# Reshaping a nanobody against a RelE/ParE family toxin

Our target was a bacterial type II toxin-antitoxin system RelE/ParE family toxin: MPWSIVEHRSFKRSYKRLSNPAKLATNEAIGKIANNPGIGKTKVGTLTGLSVYKFKFQGQLFLIGYTLDTEVRLVYLEDIGSHQNFYRDLSR

Our starting nanobody, numbered sequentially along the chain, was: QVQLQESGGGLVQAGGSLRLSCAASGNIDSNYEEGWYRQAPGKEREFVAGIFDSDTFYADSVKGRFTISRDNAKNTVYLQMNSLKPEDTAVYYCAATDLDTQEEYWGQGTQVTVSS

The predicted pose of the binder on its target:
């Protein structure tokens, strides 16, 4: 049974800027996450609780960051993007 | 299965350069994202540079000083580190992610120490 999806404001903003084909590929990735949220890798350190799912589309790398509320089976989509702004330096 | 081995770390004076290598055993292809991370004493591991296909990515703190590259024939990823600062002192790890399975492979790390 798939998990429920809630979108953070940052995710909505980044998603809107995607091309339509990239939106469709992202929707497929969201579906995979909703069916099995363990598919992404949980990041250690100051990104505690953040899971990242990476996929390619038309030769380009995309990253979806998300967190989970296991009590209510909720996936909270935090952001989607490329490496440049996705891996922010949290030690600053 | 992919195994990664870093080399090229060492002690260098501020302003100096080092070139790190990450040799992979096993086939890494266009379905892999590769990169470098570092961890300084008492700090969290942080992203340094990444490469996917022909696209390269850098943390703001290293842009203009570090260059990531890949030699497909040698199955090796490099990190050229120029204009080194004491703040770059850390253990440097290479990593590869299989985009089909999301499996991450990590090297053992190589120490880089930049003296003033």
């Amino acid at each position: 049974m798939p998990w429920s999806i809630v979108e953070h404001r940052s995710f909505k903003r980044s998603y809107k800027r995607l091309s339509n084909p990239a939106k469709l590929a992202t929707n497929e990735a969201i579906g995979k996450i909703a069916n099995n949220p363990g598919i992404g890798k949980t990041k250690v350190g100051t990104l505690t609780g953040l899971s990242v799912y990476k996929f390619k589309f038309q030769g380009q790398l995309f990253l979806i960051g998300y967190t989970l509320d296991t009590e209510v089976r909720l996936v909270y989509l935090e952001d989607i993007g490329s490496h440049q702004n996705f891996y922010r330096d949290l030690s600053r | 299965q992919v195994q990664l081995q870093e080399s090229g770390g060492g002690l260098v004076q501020a302003g100096g350069s080092l070139r790190l290598s990450c040799a992979a055993s096993g086939n890494i292809d266009s379905n892999y994202e590769e990169g470098w991370y570092r961890q300084a004493p008492g700090k969290e591991r942080e992203f340094v540079a990444g490469i996917f296909d022909s696209d390269t990515f850098y943390a703001d703190s290293v842009k203009g000083r570090f260059t990531i590259s890949r030699d497909n024939a040698k199955n090796t990823v490099y990190l050229q580190m120029n204009s080194l600062k004491p703040e770059d002192t850390a253990v440097y790890y290479c990593a590869a992610t299989d985009l089909d399975t999301q499996e991450e492979y990590w090297g053992q790390g190589t120490q880089v120490t930049v003296s003033s």

Nothing here was measured; every structure and outcome came from a predictive model.

## The CDR3 and CDR2 loops

We began with E104Q, at a CDR3 glutamate that rested against the target's K41. Set against the starting design, the variant's predicted binding was inferior. Q104 only grazed target K41 and K54, although binder D60 gained a salt bridge to target R88. A negative charge probably suited those lysines better.

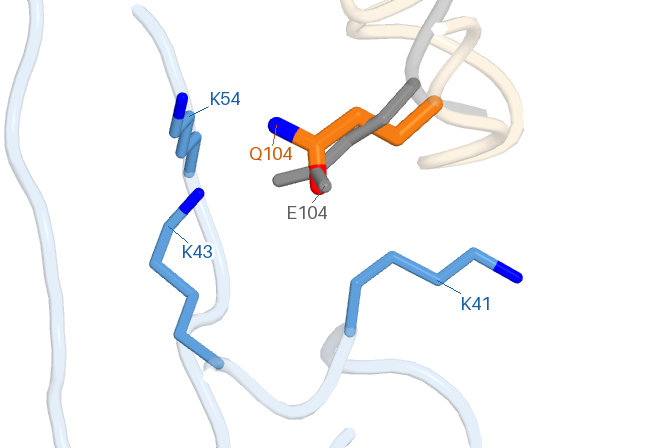
E104Q, with the old side chain gray, the new one orange, and target K41, K43 and K54 blue. These views use one predicted model apiece and draw its polar contacts as dashes; the text counts only contacts that most of the models share.

In CDR2, F52Y came with D55N. F52 lay against target K56, Q60 and L61, while D55 brushed target G59. Computationally, the pair compared unfavorably with the current lead, still our starting design. Y52 kept the same neighbors and N55 hydrogen-bonded to G59's backbone, so the contacts did not explain the loss.

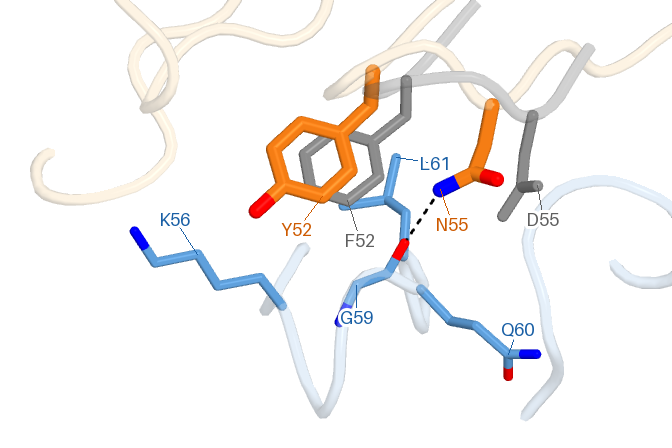
F52Y and D55N beside target K56, G59, Q60 and L61.

L99R replaced a CDR3 leucine nestled against target K54 and L61. In the model, it made the binder far less sticky. No reliable pose emerged, perhaps because a long, positive side chain was ill suited to sit beside a lysine and a leucine.

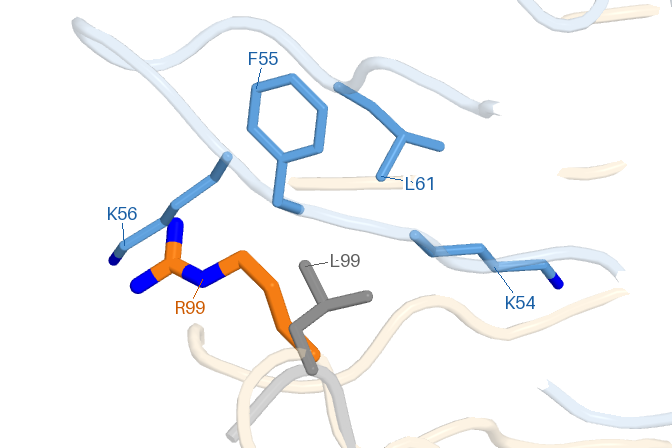
L99R laid onto the earlier pose, with target K54, F55, K56 and L61.

E103D shortened a glutamate that formed a salt bridge with target K41. Binding was expected to hold, and the lead stayed unchanged. D103 scarcely reached K41, suggesting that this bridge contributed little.

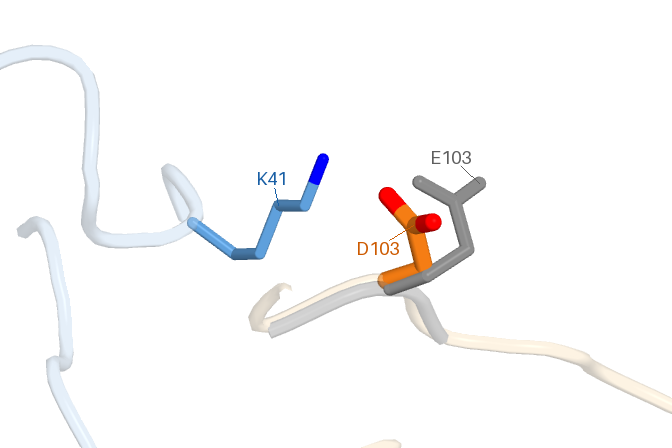
E103D beside target K41.

Next came D55L with Q102R. D55 sat at the fringe of target G59, while Q102 leaned on target I39 and Y53 and hydrogen-bonded to K54's backbone. Predicted binding was far inferior to the current lead's. The model could not place the binder with confidence. Arginine may have been repelled by nearby target lysines, but either mutation could have been responsible.

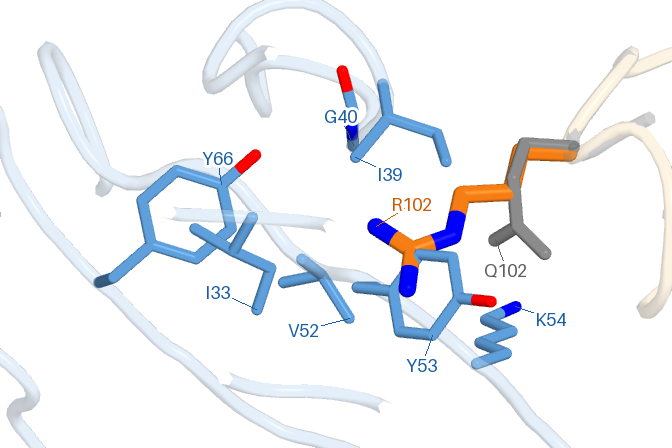
Q102R laid onto the earlier pose, near target I39, Y53 and K54.

Q102N shortened that same glutamine, while T97E replaced a threonine touching target K54. Computationally, this binder compared very unfavorably with the lead. Its pose was uncertain too. Asparagine might have fallen short of the target backbone, though I could not separate that from T97E's effect.

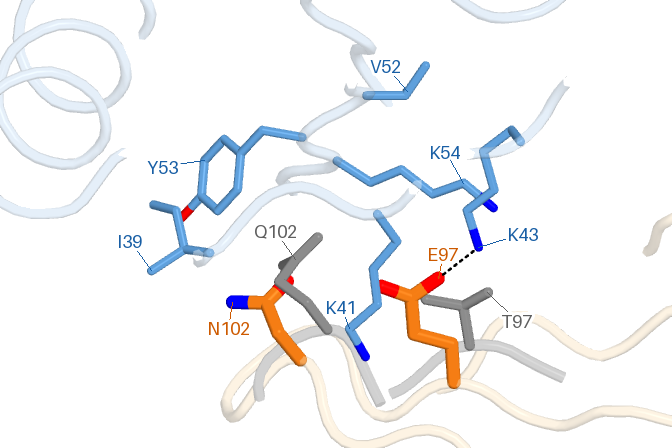
Q102N and T97E near target I39, K41, Y53 and K54.

L99F put a ring where leucine met target K54 and L61. It rendered the modelled binder far less sticky. With no dependable pose to inspect, I could only infer that hydrophobicity was not enough and that shape mattered too.

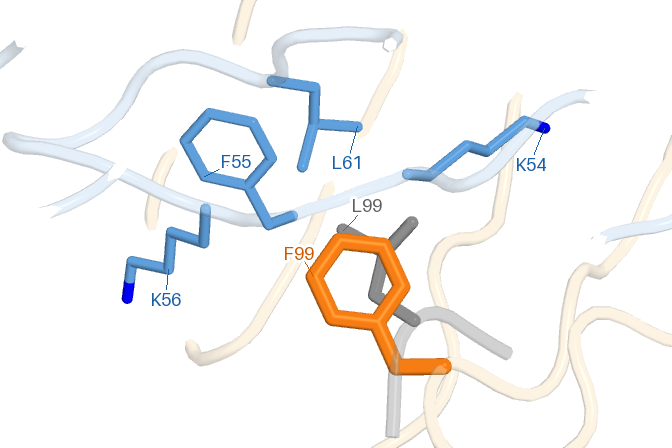
L99F beside target K54, F55, K56 and L61.

## Around the target's K56 and L61

F52W and F57I changed two CDR2 rings, the first against target K56, Q60 and L61, the second against target H83. The model expected binding to fall. W52 added target G59 and I57 added target Q84 and Y87, while binder T97 lost its packing on target K54. Touching more residues apparently did not mean fitting better.

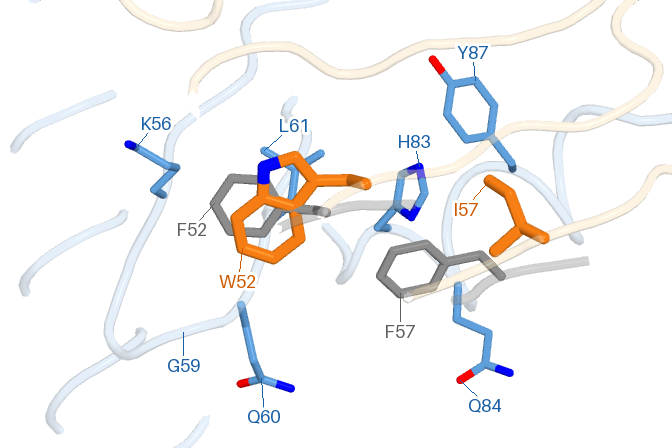
F52W and F57I with target K56, L61, H83, Q84 and Y87.

F52V swapped the ring on target K56, Q60 and L61 for a small, branched side chain. Its predicted binding was superior, and it became the current lead. V52 kept K56 and L61. Target K56 lost its hydrogen bond to binder N31 but gained one to S30's backbone, plus a salt bridge to binder D53. Less bulk plausibly let the loops settle around this lysine.

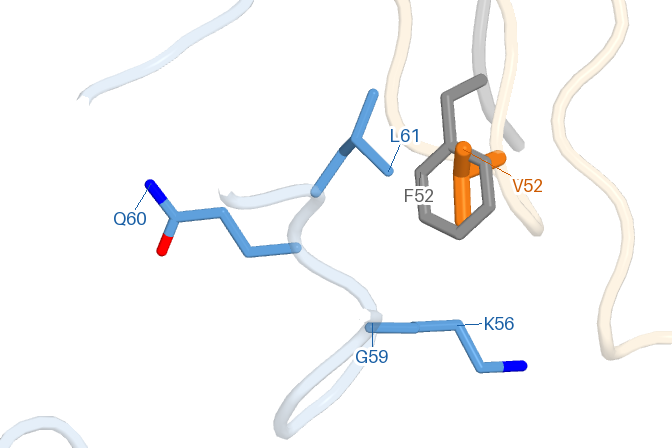
F52V beside target K56, G59, Q60 and L61.

On that background came S30E with E103S. S30's backbone bonded to target K56, and E103 by now only skimmed target K41. Computationally, the pair bound less favorably than the lead. Neither new residue held a steady contact, and K56 switched its salt bridge from binder D53 to D55. Disturbing that arrangement may have been the cost.

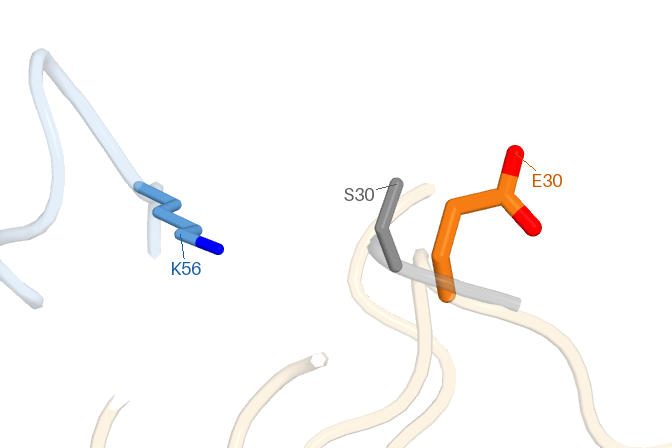
S30E near target K56.

## Around the target's K54 and H83

T97Q lengthened a threonine that now hardly reached target K54. It left the modelled binder no more or less sticky, and was not kept. Q97 packed against K54 and hydrogen-bonded to it, a gain perhaps offset by the cost of immobilizing a flexible side chain.

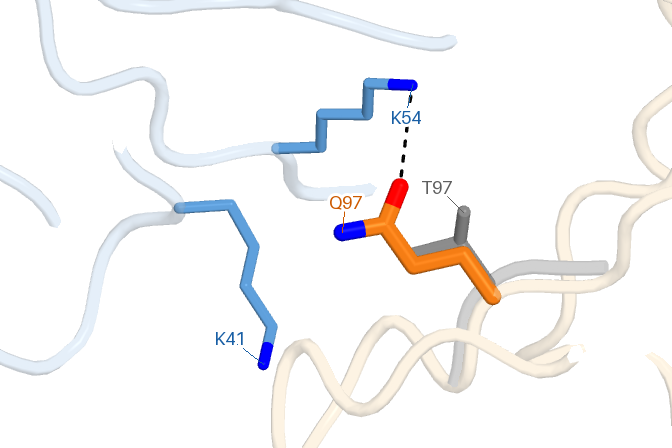
T97Q beside target K41 and K54.

L99M revisited the leucine on target K54 and L61. Binding was predicted to fall. Methionine kept both contacts and added target F55, but binder S30 and D53 lost their bonds to target K56. Together with the arginine and phenylalanine variants, this suggested a preference for leucine's compact, branched shape.

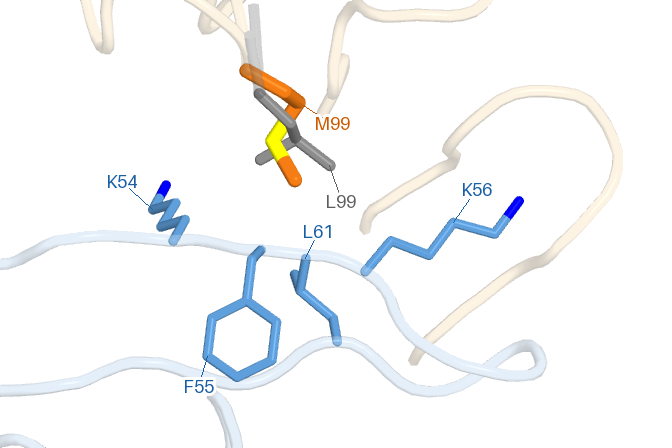
L99M beside target K54, F55, K56 and L61.

Then F57Q was paired with T97Q. F57 lay on target L61, H83 and Q84, while T97 grazed target K54. Predicted binding was superior to the lead's, and both mutations were carried forward. Q57 stayed against H83 and hydrogen-bonded to target S82's backbone, while Q97 again bonded to K54. Since T97Q alone had been neutral, the gain probably required Q57, possibly with help from Q97.

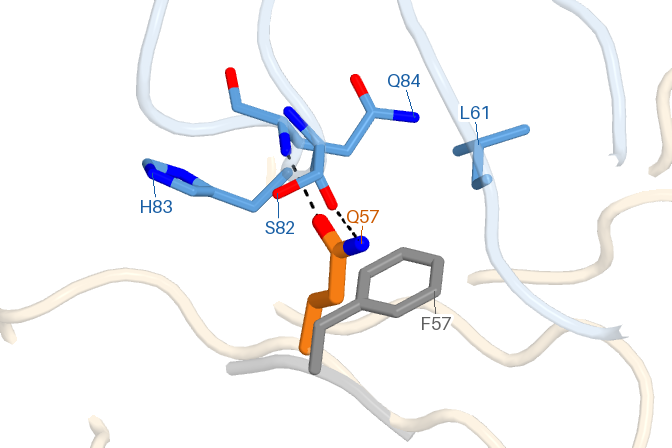
F57Q beside target L61, S82, H83 and Q84.

## The rim and center of the interface

D100E lengthened a CDR3 aspartate that had no lasting contact with the target. Computationally, it compared favorably and became the current lead. E100 made no steady contact either, although binder Q57 gained a hydrogen bond to target L61's backbone. The effect may have been indirect; the local contacts did not explain it.

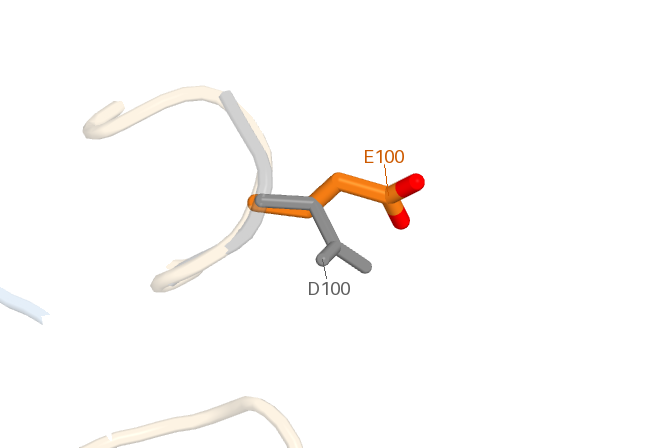
D100E, with no target residue close enough to draw.

Q97W replaced the glutamine that touched and hydrogen-bonded to target K54. It made the binder less sticky in the model. Tryptophan lay against target K41 and K54 without that bond, and binder E44 lost a hydrogen bond to target T46. The ring may have crowded binder Q102, which stopped packing against K54.

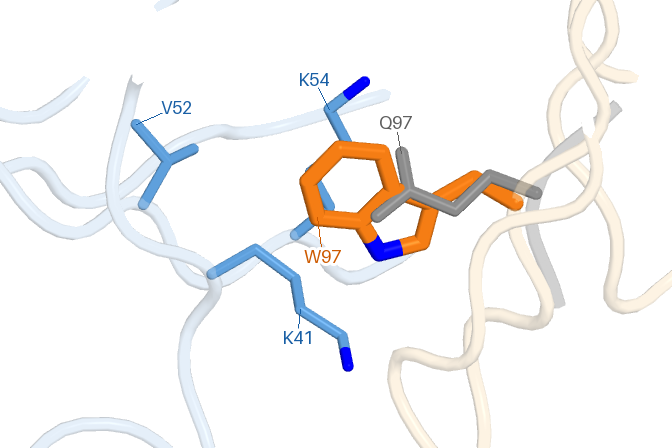
Q97W beside target K41, V52 and K54.

In CDR1, E33M replaced a glutamate that formed a salt bridge with target K54, hydrogen-bonded to target H83 and rested on target L61. The model expected binding to fall sharply. Methionine merely brushed L61 and H83. The carboxylate had probably tied K54 and H83 together, which a nonpolar chain could not do.

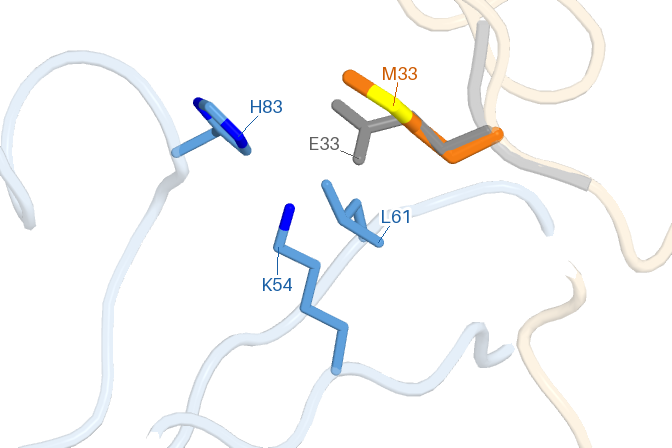
E33M beside target K54, L61 and H83.

V52I came with D55S. V52 touched target K56 and L61, while D55 now lay against target Q60 and bonded to L61's backbone. Predicted binding was inferior to the lead's. I52 kept valine's partners, but S55 only grazed target G59, and binder Q57 also lost its bond to L61. Those lost backbone bonds offered a plausible reason, though neither mutation was tested alone.

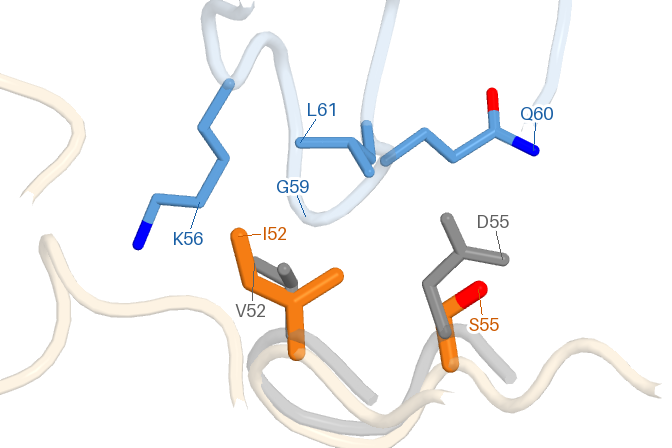
V52I and D55S beside target K56, G59, Q60 and L61.

## The whole interface

The best design carried F52V, F57Q, T97Q and D100E. It was predicted to bind far better than the start, with a confidently modelled interface.

Its sequence was: QVQLQESGGGLVQAGGSLRLSCAASGNIDSNYEEGWYRQAPGKEREFVAGIVDSDTQYADSVKGRFTISRDNAKNTVYLQMNSLKPEDTAVYYCAAQDLETQEEYWGQGTQVTVSS

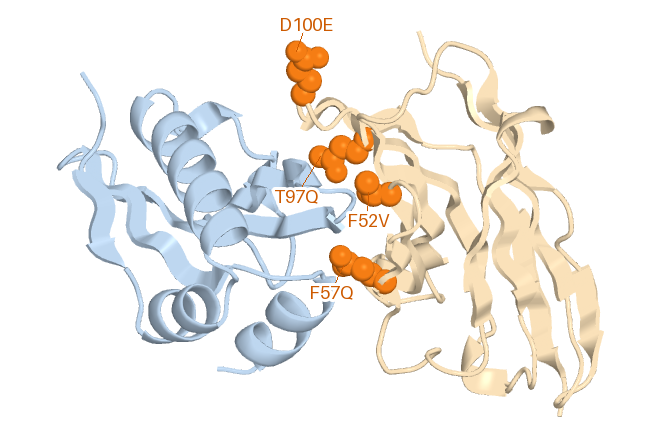
The final complex, with the target pale blue, the binder pale orange and the changed side chains as orange spheres.

So what did this target want? The predictions favored a binder with glutamate at 33, linking target K54 and H83, and leucine at 99 against target K54 and L61. They preferred a small valine at 52, with binder S30 and D53 holding target K56. Glutamine at 57 reached the target backbone and helped when paired with glutamine at 97. Glutamine at 102 also bonded to the backbone and seemed worth keeping, though it was changed only in pairs. Glutamate was favored at 104, near target K41, and at 100 for unclear reasons. The binder's framework residues E44 and F47 made contacts but went untested.

The predictions argued against removing the charge at 33, putting a positive, aromatic or unbranched side chain at 99, or adding a bulky ring at 97. They favored a close fit and well-placed polar partners over simply touching more of the target.